# Fitting a helical minibinder to a nucleotidyltransferase domain

A binding site that mixes nonpolar and charged side chains poses a double problem: the binder must shield the greasy surface from water while leaving nearby charges solvated or paired. Our target, a nucleotidyltransferase domain-containing protein from the DPANN group, presents such a site across several helices and a stretch of strand.

Target sequence: MNISAIKKMIIALDKKKKIRFIFLFGSVAEQRNTPLSDVDIAIYYDDSAVERFNFRKKVSGFLPDLLDVQIFQDLPLAVQQEVIKGKVVYCDDREFMISTCIRVVREFSSFEKYYRAYLDPLLREVSA

The starting minibinder has 64 residues and meets the target with two helices.

Starting sequence: SIFEIAYNYFVKLYKLRYRFKKGNGLSEKEYKKLLKEIEKEAKKELEEEIDKQFEEEEEEEEEE

Computed backbone of the complex, before any changes:
């Protein structure tokens, strides 16, 4: 699997230049190539929901079946967190990507009742 | 990873907020100063991690 060629193809399809970043996640992010559907590509496409859907369809049509293409903005928050555990392969604005990643972690951590119950015992042990 | 750095940032924020709320000798001025330092450190670490990931990708392309 040639990541550079795939990235270049995706970027060539972005004629309106709306891609802000691209992540690889799943088995490819762990540097292992595995059977079909273990390779996921997440694209942040800075356009309307209709345009994001159209772009996802277009890219999926040009890529091999073993590659899953997803639009970052349209993923559930928990999946967005899994995406940023992967590997960034394209980014047009580092500050934008950093702010987005921080926002995702912040919003995921806003299930604070679950994390505070877990972290509060840990913090009490550290303070003792 | 980018996730780990962002997650650790929020753990540090939570630990600092906990210290401040407990009143363990941490003034509001000290609290605000430490918040800024944690944020600055985290942004620097994230920028370095992004650079590292791009550098790794370039090496793989050149090797192959």
């Amino acid at each position: 699997m040639n990541i550079s060629a795939i990235k270049k193809m995706i970027i060539a399809l972005d004629k309106k230049k709306k891609i802000r970043f691209i992540f690889l996640f799943g088995s490819v992010a762990e540097q292992r190539n595995t059977p079909l559907s273990d390779v996921d590509i997440a694209i942040y496409y800075d356009d309307s929901a209709v345009e994001r859907f159209n772009f996802r369809k277009k890219v999926s049509g040009f890529l091999p079946d073993l590659l899953d293409v997803q639009i970052f903005q349209d993923l559930p928050l928990a999946v967005q967190q899994e995406v940023i555990k992967g590997k960034v392969v394209y980014c047009d604005d580092r500050e934008f990507m950093i702010s987005t990643c921080i926002r995702v972690v912040r919003e995921f951590s806003s299930f604070e009742k679950y994390y505070r119950a877990y972290l509060d015992p840990l913090l009490r042990e550290v303070s003792a | 990873s980018i996730f780990e750095i962002a997650y650790n940032y929020f753990v540090k924020l939570y630990k600092l907020r906990y210290r401040f709320k407990k009143g363990n000798g941490l003034s509001e001025k000290e609290y605000k100063k430490l918040l800024k330092e944690i944020e600055k450190e985290a942004k620097k670490e994230l920028e370095e991690e992004i650079d590292k990931q791009f550098e790794e990708e370039e090496e793989e392309e050149e090797e192959e």

The structures and effects on binding described here are computed, so they are best read as plausible estimates and not as measurements. Each mutant is compared with the template, meaning the best design so far, and mutations always refer to the binder.

## 1. D51N and E61R

For the D51N/E61R mutant, we expect binding on par with the template's. On helix 2, the salt bridge from D51 to target R94 becomes a hydrogen bond from asparagine. R61 still touches target S4 but loses the glutamate's hydrogen bond. These polar contacts appear tolerant of change, and the starting design remains the template.

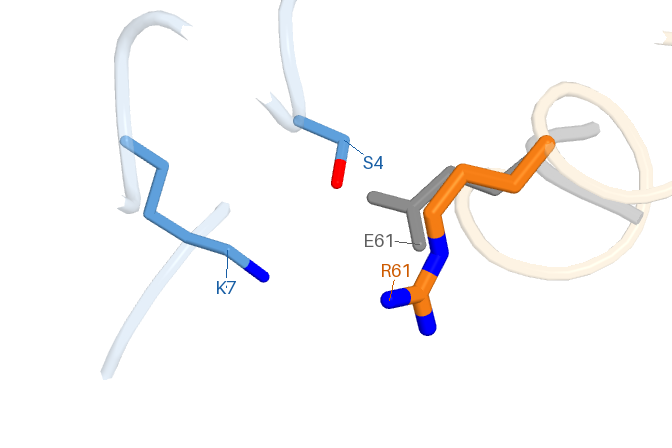
E61R beside target S4 and K7, with the old side chain in gray, the new one in orange and target residues in blue. Dashes in these pictures mark polar contacts in a single prediction; the text follows the consensus of the predictions, so the two can differ.

## 2. I50Y

In the complex, I50Y is predicted to be an affinity-reducing change. I50, on helix 2, rests against target M97 and I98. The mutant cannot be placed on the target with confidence, so its contacts are unknown, but a large ring with a hydroxyl may suit this nonpolar spot poorly. I50 stays.

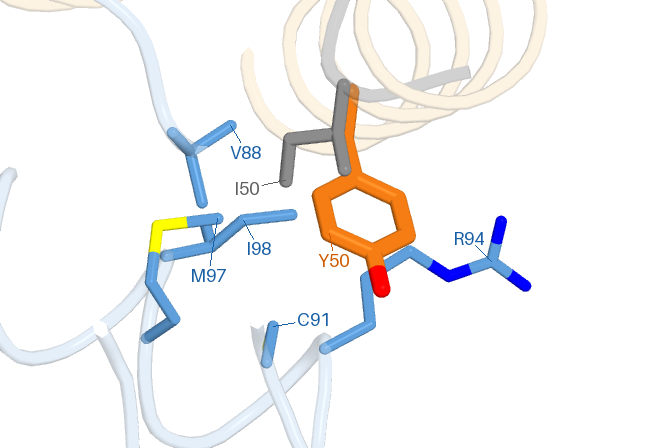
I50Y with target V88, C91, R94, M97 and I98.

## 3. Y18W and E60Q

Here is what Y18W and E60Q do to this binder: they leave predicted affinity about the same. Y18, on helix 1, touches target L123, while E60, on helix 2, only grazes target K87. Neither replacement finds a lasting partner, which suggests that the old contacts contribute little at this stage. Neither is kept.

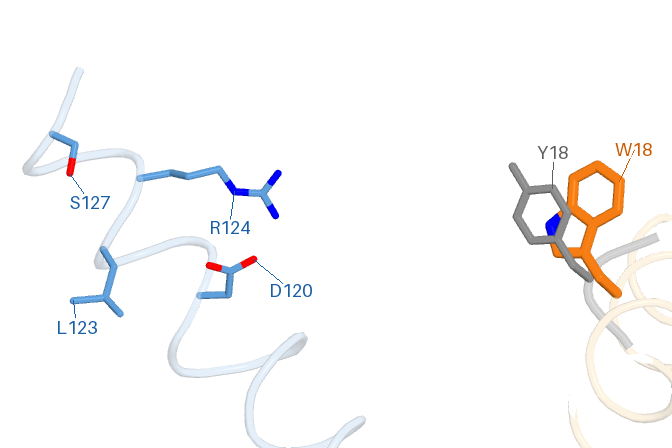
Y18W with target D120, L123, R124 and S127.

## 4. F54L

For the F54L mutant, we expect far stronger binding than the template's. F54, on helix 2, lies against the target strand at V88, V89, Y90 and C91. Leucine keeps all of these except C91. No new contact explains the gain, though a smaller aliphatic side chain may let the helix settle more comfortably against the strand. This mutant becomes the template.

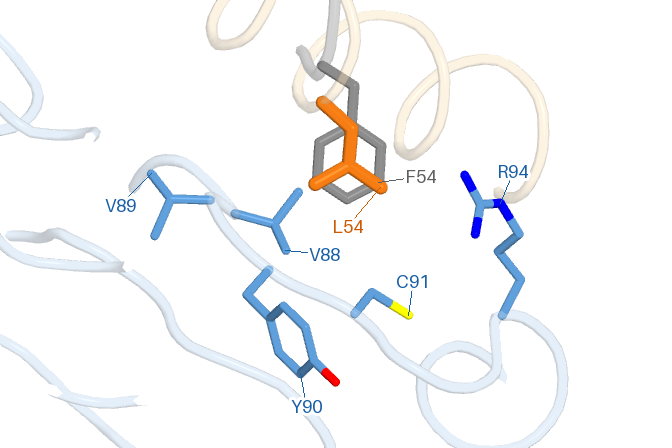
F54L beside target V88, V89, Y90 and C91.

## 5. F3M and I50M

Together, F3M and I50M make a strongly affinity-reducing change in the modelled complex. On helix 1, M3 retains the phenylalanine's contacts with target Q81, I84 and K85 but loses V105. M50 keeps target M97 and I98 and adds R94, while binder E47 gains contact with target I98.

Methionine is more flexible than either original residue and may cost more to hold in place. The loss cannot be assigned to either mutation alone, and both are dropped.

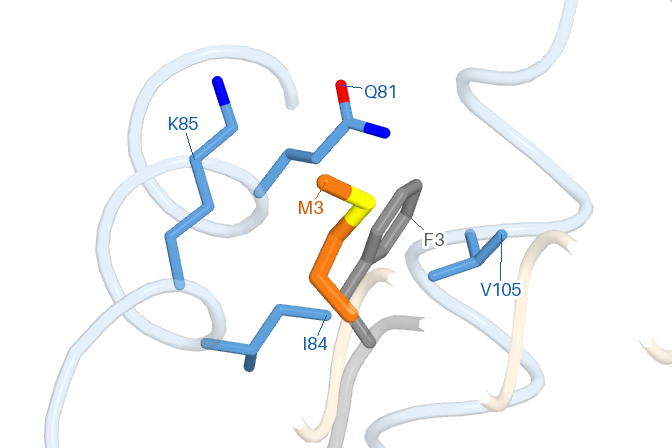
F3M with target Q81, I84, K85 and V105.

## 6. I2W and E60K

The effect of I2W with E60K is to lower predicted affinity. I2, at the start of helix 1, nestles among target F23, V88 and C101. Tryptophan keeps C101 but trades the others for target I98 and I102, perhaps because it is too large for the original niche. K60 puts a positive charge near target K87, where E60 has no stable contact.

Either mutation could be responsible. Gains elsewhere, including a salt bridge from binder E56 to target K87, do not compensate, and the template stands.

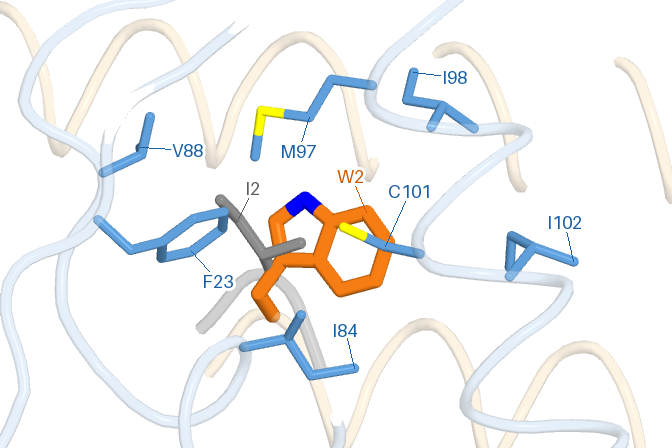
I2W with target F23, V88, I98, C101 and I102.

## 7. F10P

For F10P, we expect weaker binding than the template's. F10 covers target I102, V105 and R106, whereas proline touches only target F111. Binder A6 also loses target V105, and binder K43 loses its salt bridge to target E95. Proline lacks the backbone NH that a helix uses for hydrogen bonding, so it probably distorts helix 1. It is not kept.

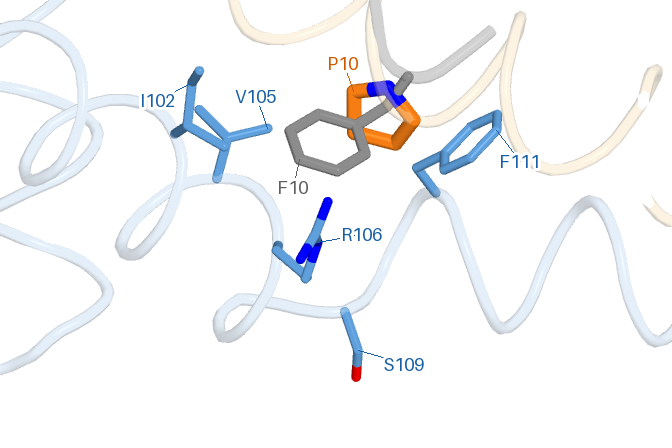
F10P with target I102, V105, R106 and F111.

## 8. L54I

In the complex, L54I is predicted to be affinity-neutral. Isoleucine meets target V88, V89 and Y90 just as leucine does, and binder E47 picks up target I98. The strand seems to accept either branching pattern in a side chain of this size. The template retains leucine.

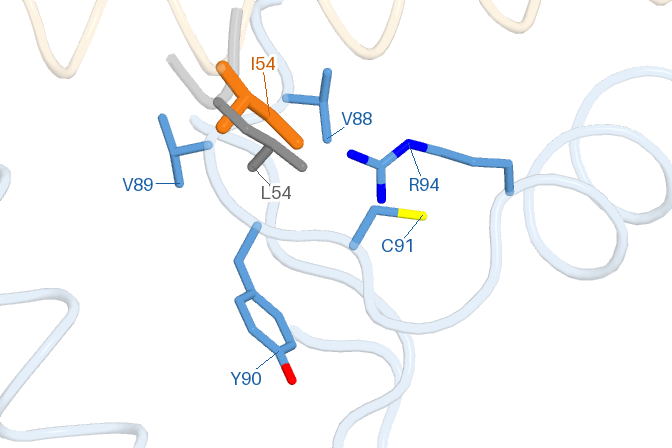
L54I beside target V88, V89, Y90 and C91.

## 9. E47R and E57F

Here is what E47R and E57F do: they raise predicted affinity. Both lie on helix 2. E47 merely brushes target I98, but arginine lies against target R94 and I98 and forms a salt bridge with E95. Binder K43 gives up its own bridge to that glutamate and gains target I102.

E57 touches only target I3, whereas phenylalanine spreads across I3, S4, K7 and V89. The new charge pairing and the broader cover from the ring may both help, although their shares cannot be separated. Both mutations join F54L in the template.

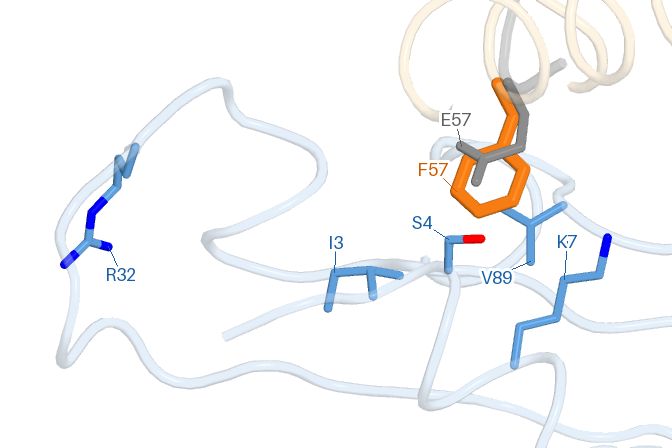
E57F with target I3, S4, K7 and V89.

## 10. F3Q and F10Y

For the F3Q/F10Y mutant, expected binding is about level with the template's. Q3 keeps target Q81, I84 and K85 but loses V105. Y10 keeps target R106, trades I102 and V105 for S109 and F111, and forms a hydrogen bond with E112. Among other shifts, binder K15 gains target F111 and Y115, while binder R47 loses target I98.

Gains and losses may cancel, and the template is unchanged. Since Q3 loses the same contact as M3, the result hints that I50M matters in mutant 5, though the backgrounds differ.

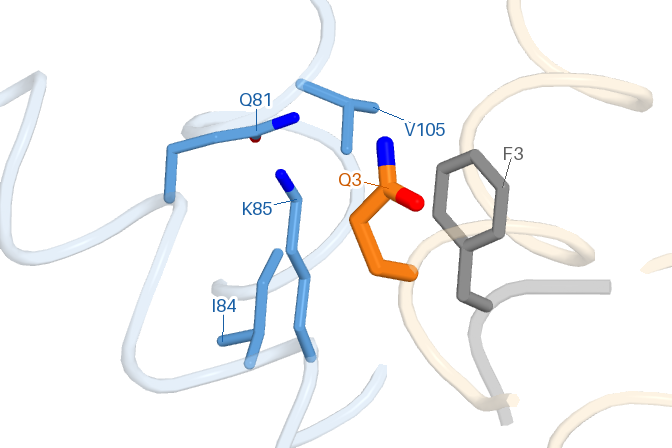
F3Q with target Q81, I84, K85 and V105.

## 11. Y14H

Y14H is an affinity-neutral change in the computed complex. Y14, on helix 1, touches target L119 and L123 in the starting design but has no consistent partner in this template. Histidine finds none either, which may explain the indifference, even though binder Y9 loses target I102. Y14 stays.

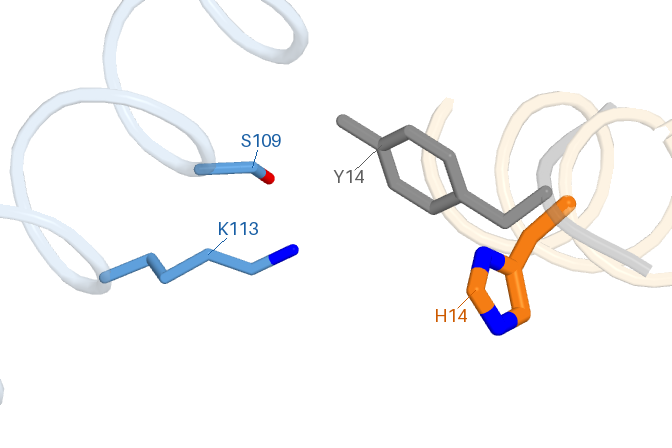
Y14H with target S109 and K113.

## 12. E64T

E64T keeps this binder's predicted affinity essentially unchanged. The terminal glutamate, in a loop, makes only glancing contact with target N2, and threonine makes none that persists. Binder Y9 again loses target I102, apparently at little cost. The mutation is not carried forward.

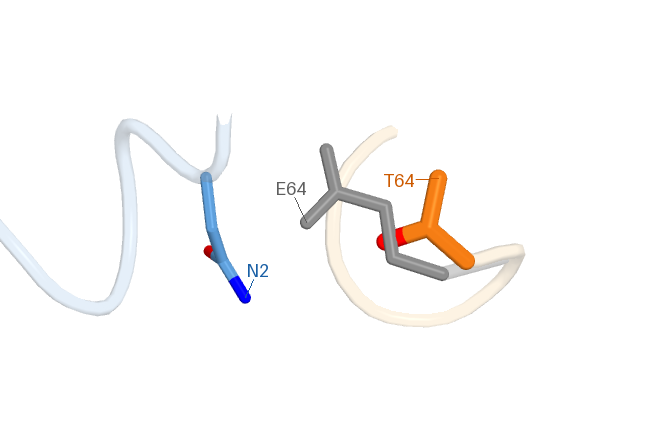
E64T near target N2.

## 13. E64I

For E64I, we expect binding comparable to the template's. Isoleucine also gives up the faint contact with target N2 and gains nothing. Charged, polar and nonpolar residues fare alike here, so the chain end probably contributes little. E64 stays.

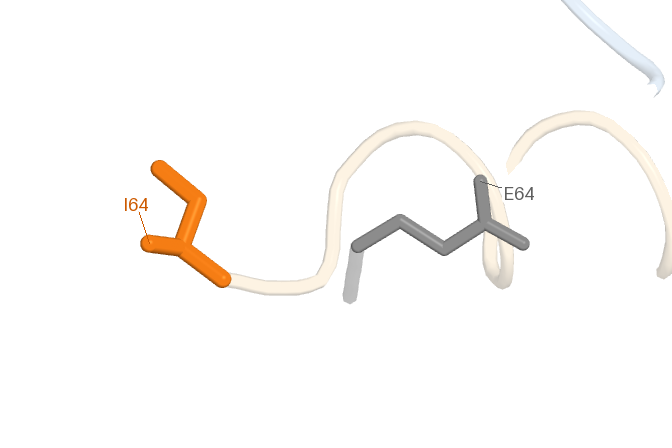
E64I, with the old binder laid onto the new pose and no target residue close enough to draw.

## 14. K43V

In the complex, K43V is predicted to be affinity-neutral. K43, on helix 2, leans on target I98 and I102, presumably through its hydrocarbon stem. The shorter valine reaches only I98, and binder R47 loses its contact with that residue. A modest nonpolar contact may be enough here. The template keeps lysine.

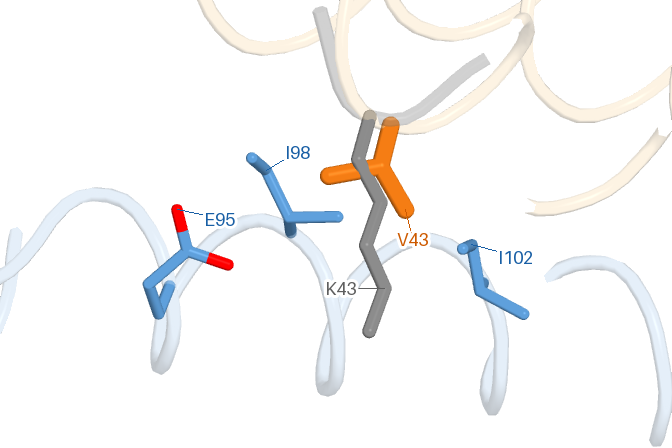
K43V with target E95, I98 and I102.

## 15. F10Q and K21L

The effect of F10Q with K21L is to raise predicted affinity. Q10 keeps target R106, releases I102 and V105, and gains F111. Farther along helix 1, K21 has no regular partner, but leucine reaches target L119 and L123. Binder Y7 now meets target V105, and binder R17 meets target L119.

Burying leucine against other leucines is a plausible source of the gain, but neither mutation is tested alone. Both enter the template.

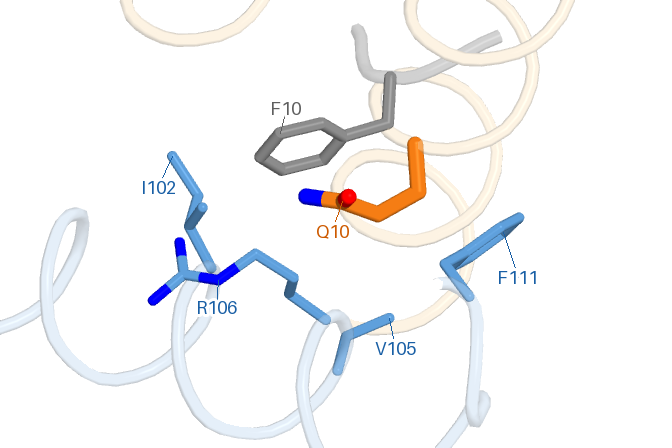
F10Q with target I102, V105, R106 and F111.

## 16. A6W

For A6W, we expect far weaker binding than the template's. A6, on helix 1, sets its methyl group against target V105. Tryptophan touches target I84, K85, C101, I102 and V105 and forms a hydrogen bond with the I84 backbone, but the binder shifts. Although some contacts form elsewhere, binder I2 loses target F23 and C101, and binder F3 loses target Q81.

The large ring probably acts as a wedge, making its own contacts at the expense of the overall fit. Alanine stays.

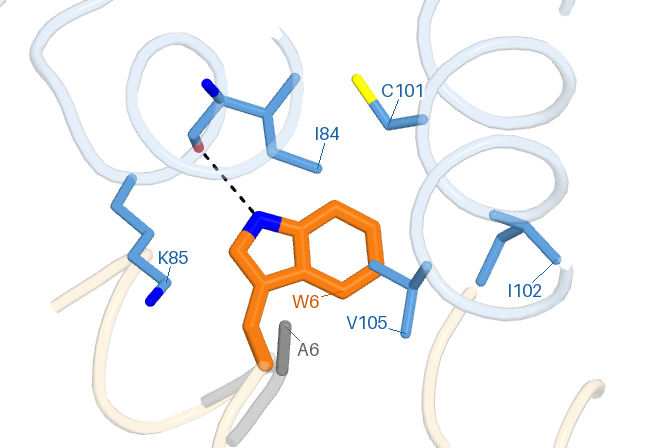
A6W with target I84, K85, C101, I102 and V105.

## The final design and what the target favors

The best design is mutant 15, which carries F10Q, K21L, E47R, F54L and E57F. It is predicted to bind far better than the starting design, and its interface is modelled with confidence.

Final sequence: SIFEIAYNYQVKLYKLRYRFLKGNGLSEKEYKKLLKEIEKEAKKELREEIDKQLEEFEEEEEEE

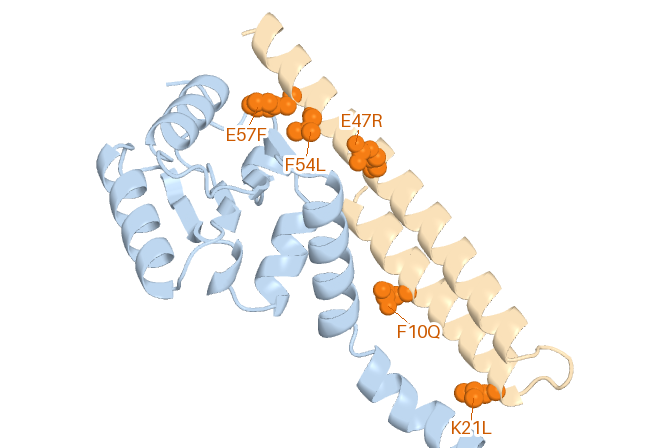
The final complex, with the target in pale blue, the binder in pale orange and side chains that differ from the start as orange spheres.

On binder helix 1, the predictions favor isoleucine at position 2 against target F23 and C101, and a small residue at position 6 against target V105. Binder F3 covers target Q81, I84 and K85, although glutamine is tolerated there alongside F10Y. Position 10 need not be aromatic: glutamine serves when paired with a leucine at position 21 that reaches target L119 and L123. Binder Y14, R17 and Y18 also gather around target L119 in the final complex, with Y14 and R17 forming hydrogen bonds to target Y114 and Y115, respectively.

On helix 2, the clearest predicted preference is for leucine or isoleucine over phenylalanine at position 54, facing the target strand. Aliphatic L46 and I50 cover the patch around target I98. Arginine at position 47, paired with target E95, is favored together with phenylalanine at position 57, over target I3 and V89. Binder positions 43, 51, 61 and 64 tolerate the substitutions tried.

The predictions disfavor large rings at binder positions 6 and 50, proline at position 10, and the combinations F3M/I50M and I2W/E60K. Overall, they favor intact helices with compact nonpolar side chains at the center of the interface, and added nonpolar cover and complementary charge toward its edges.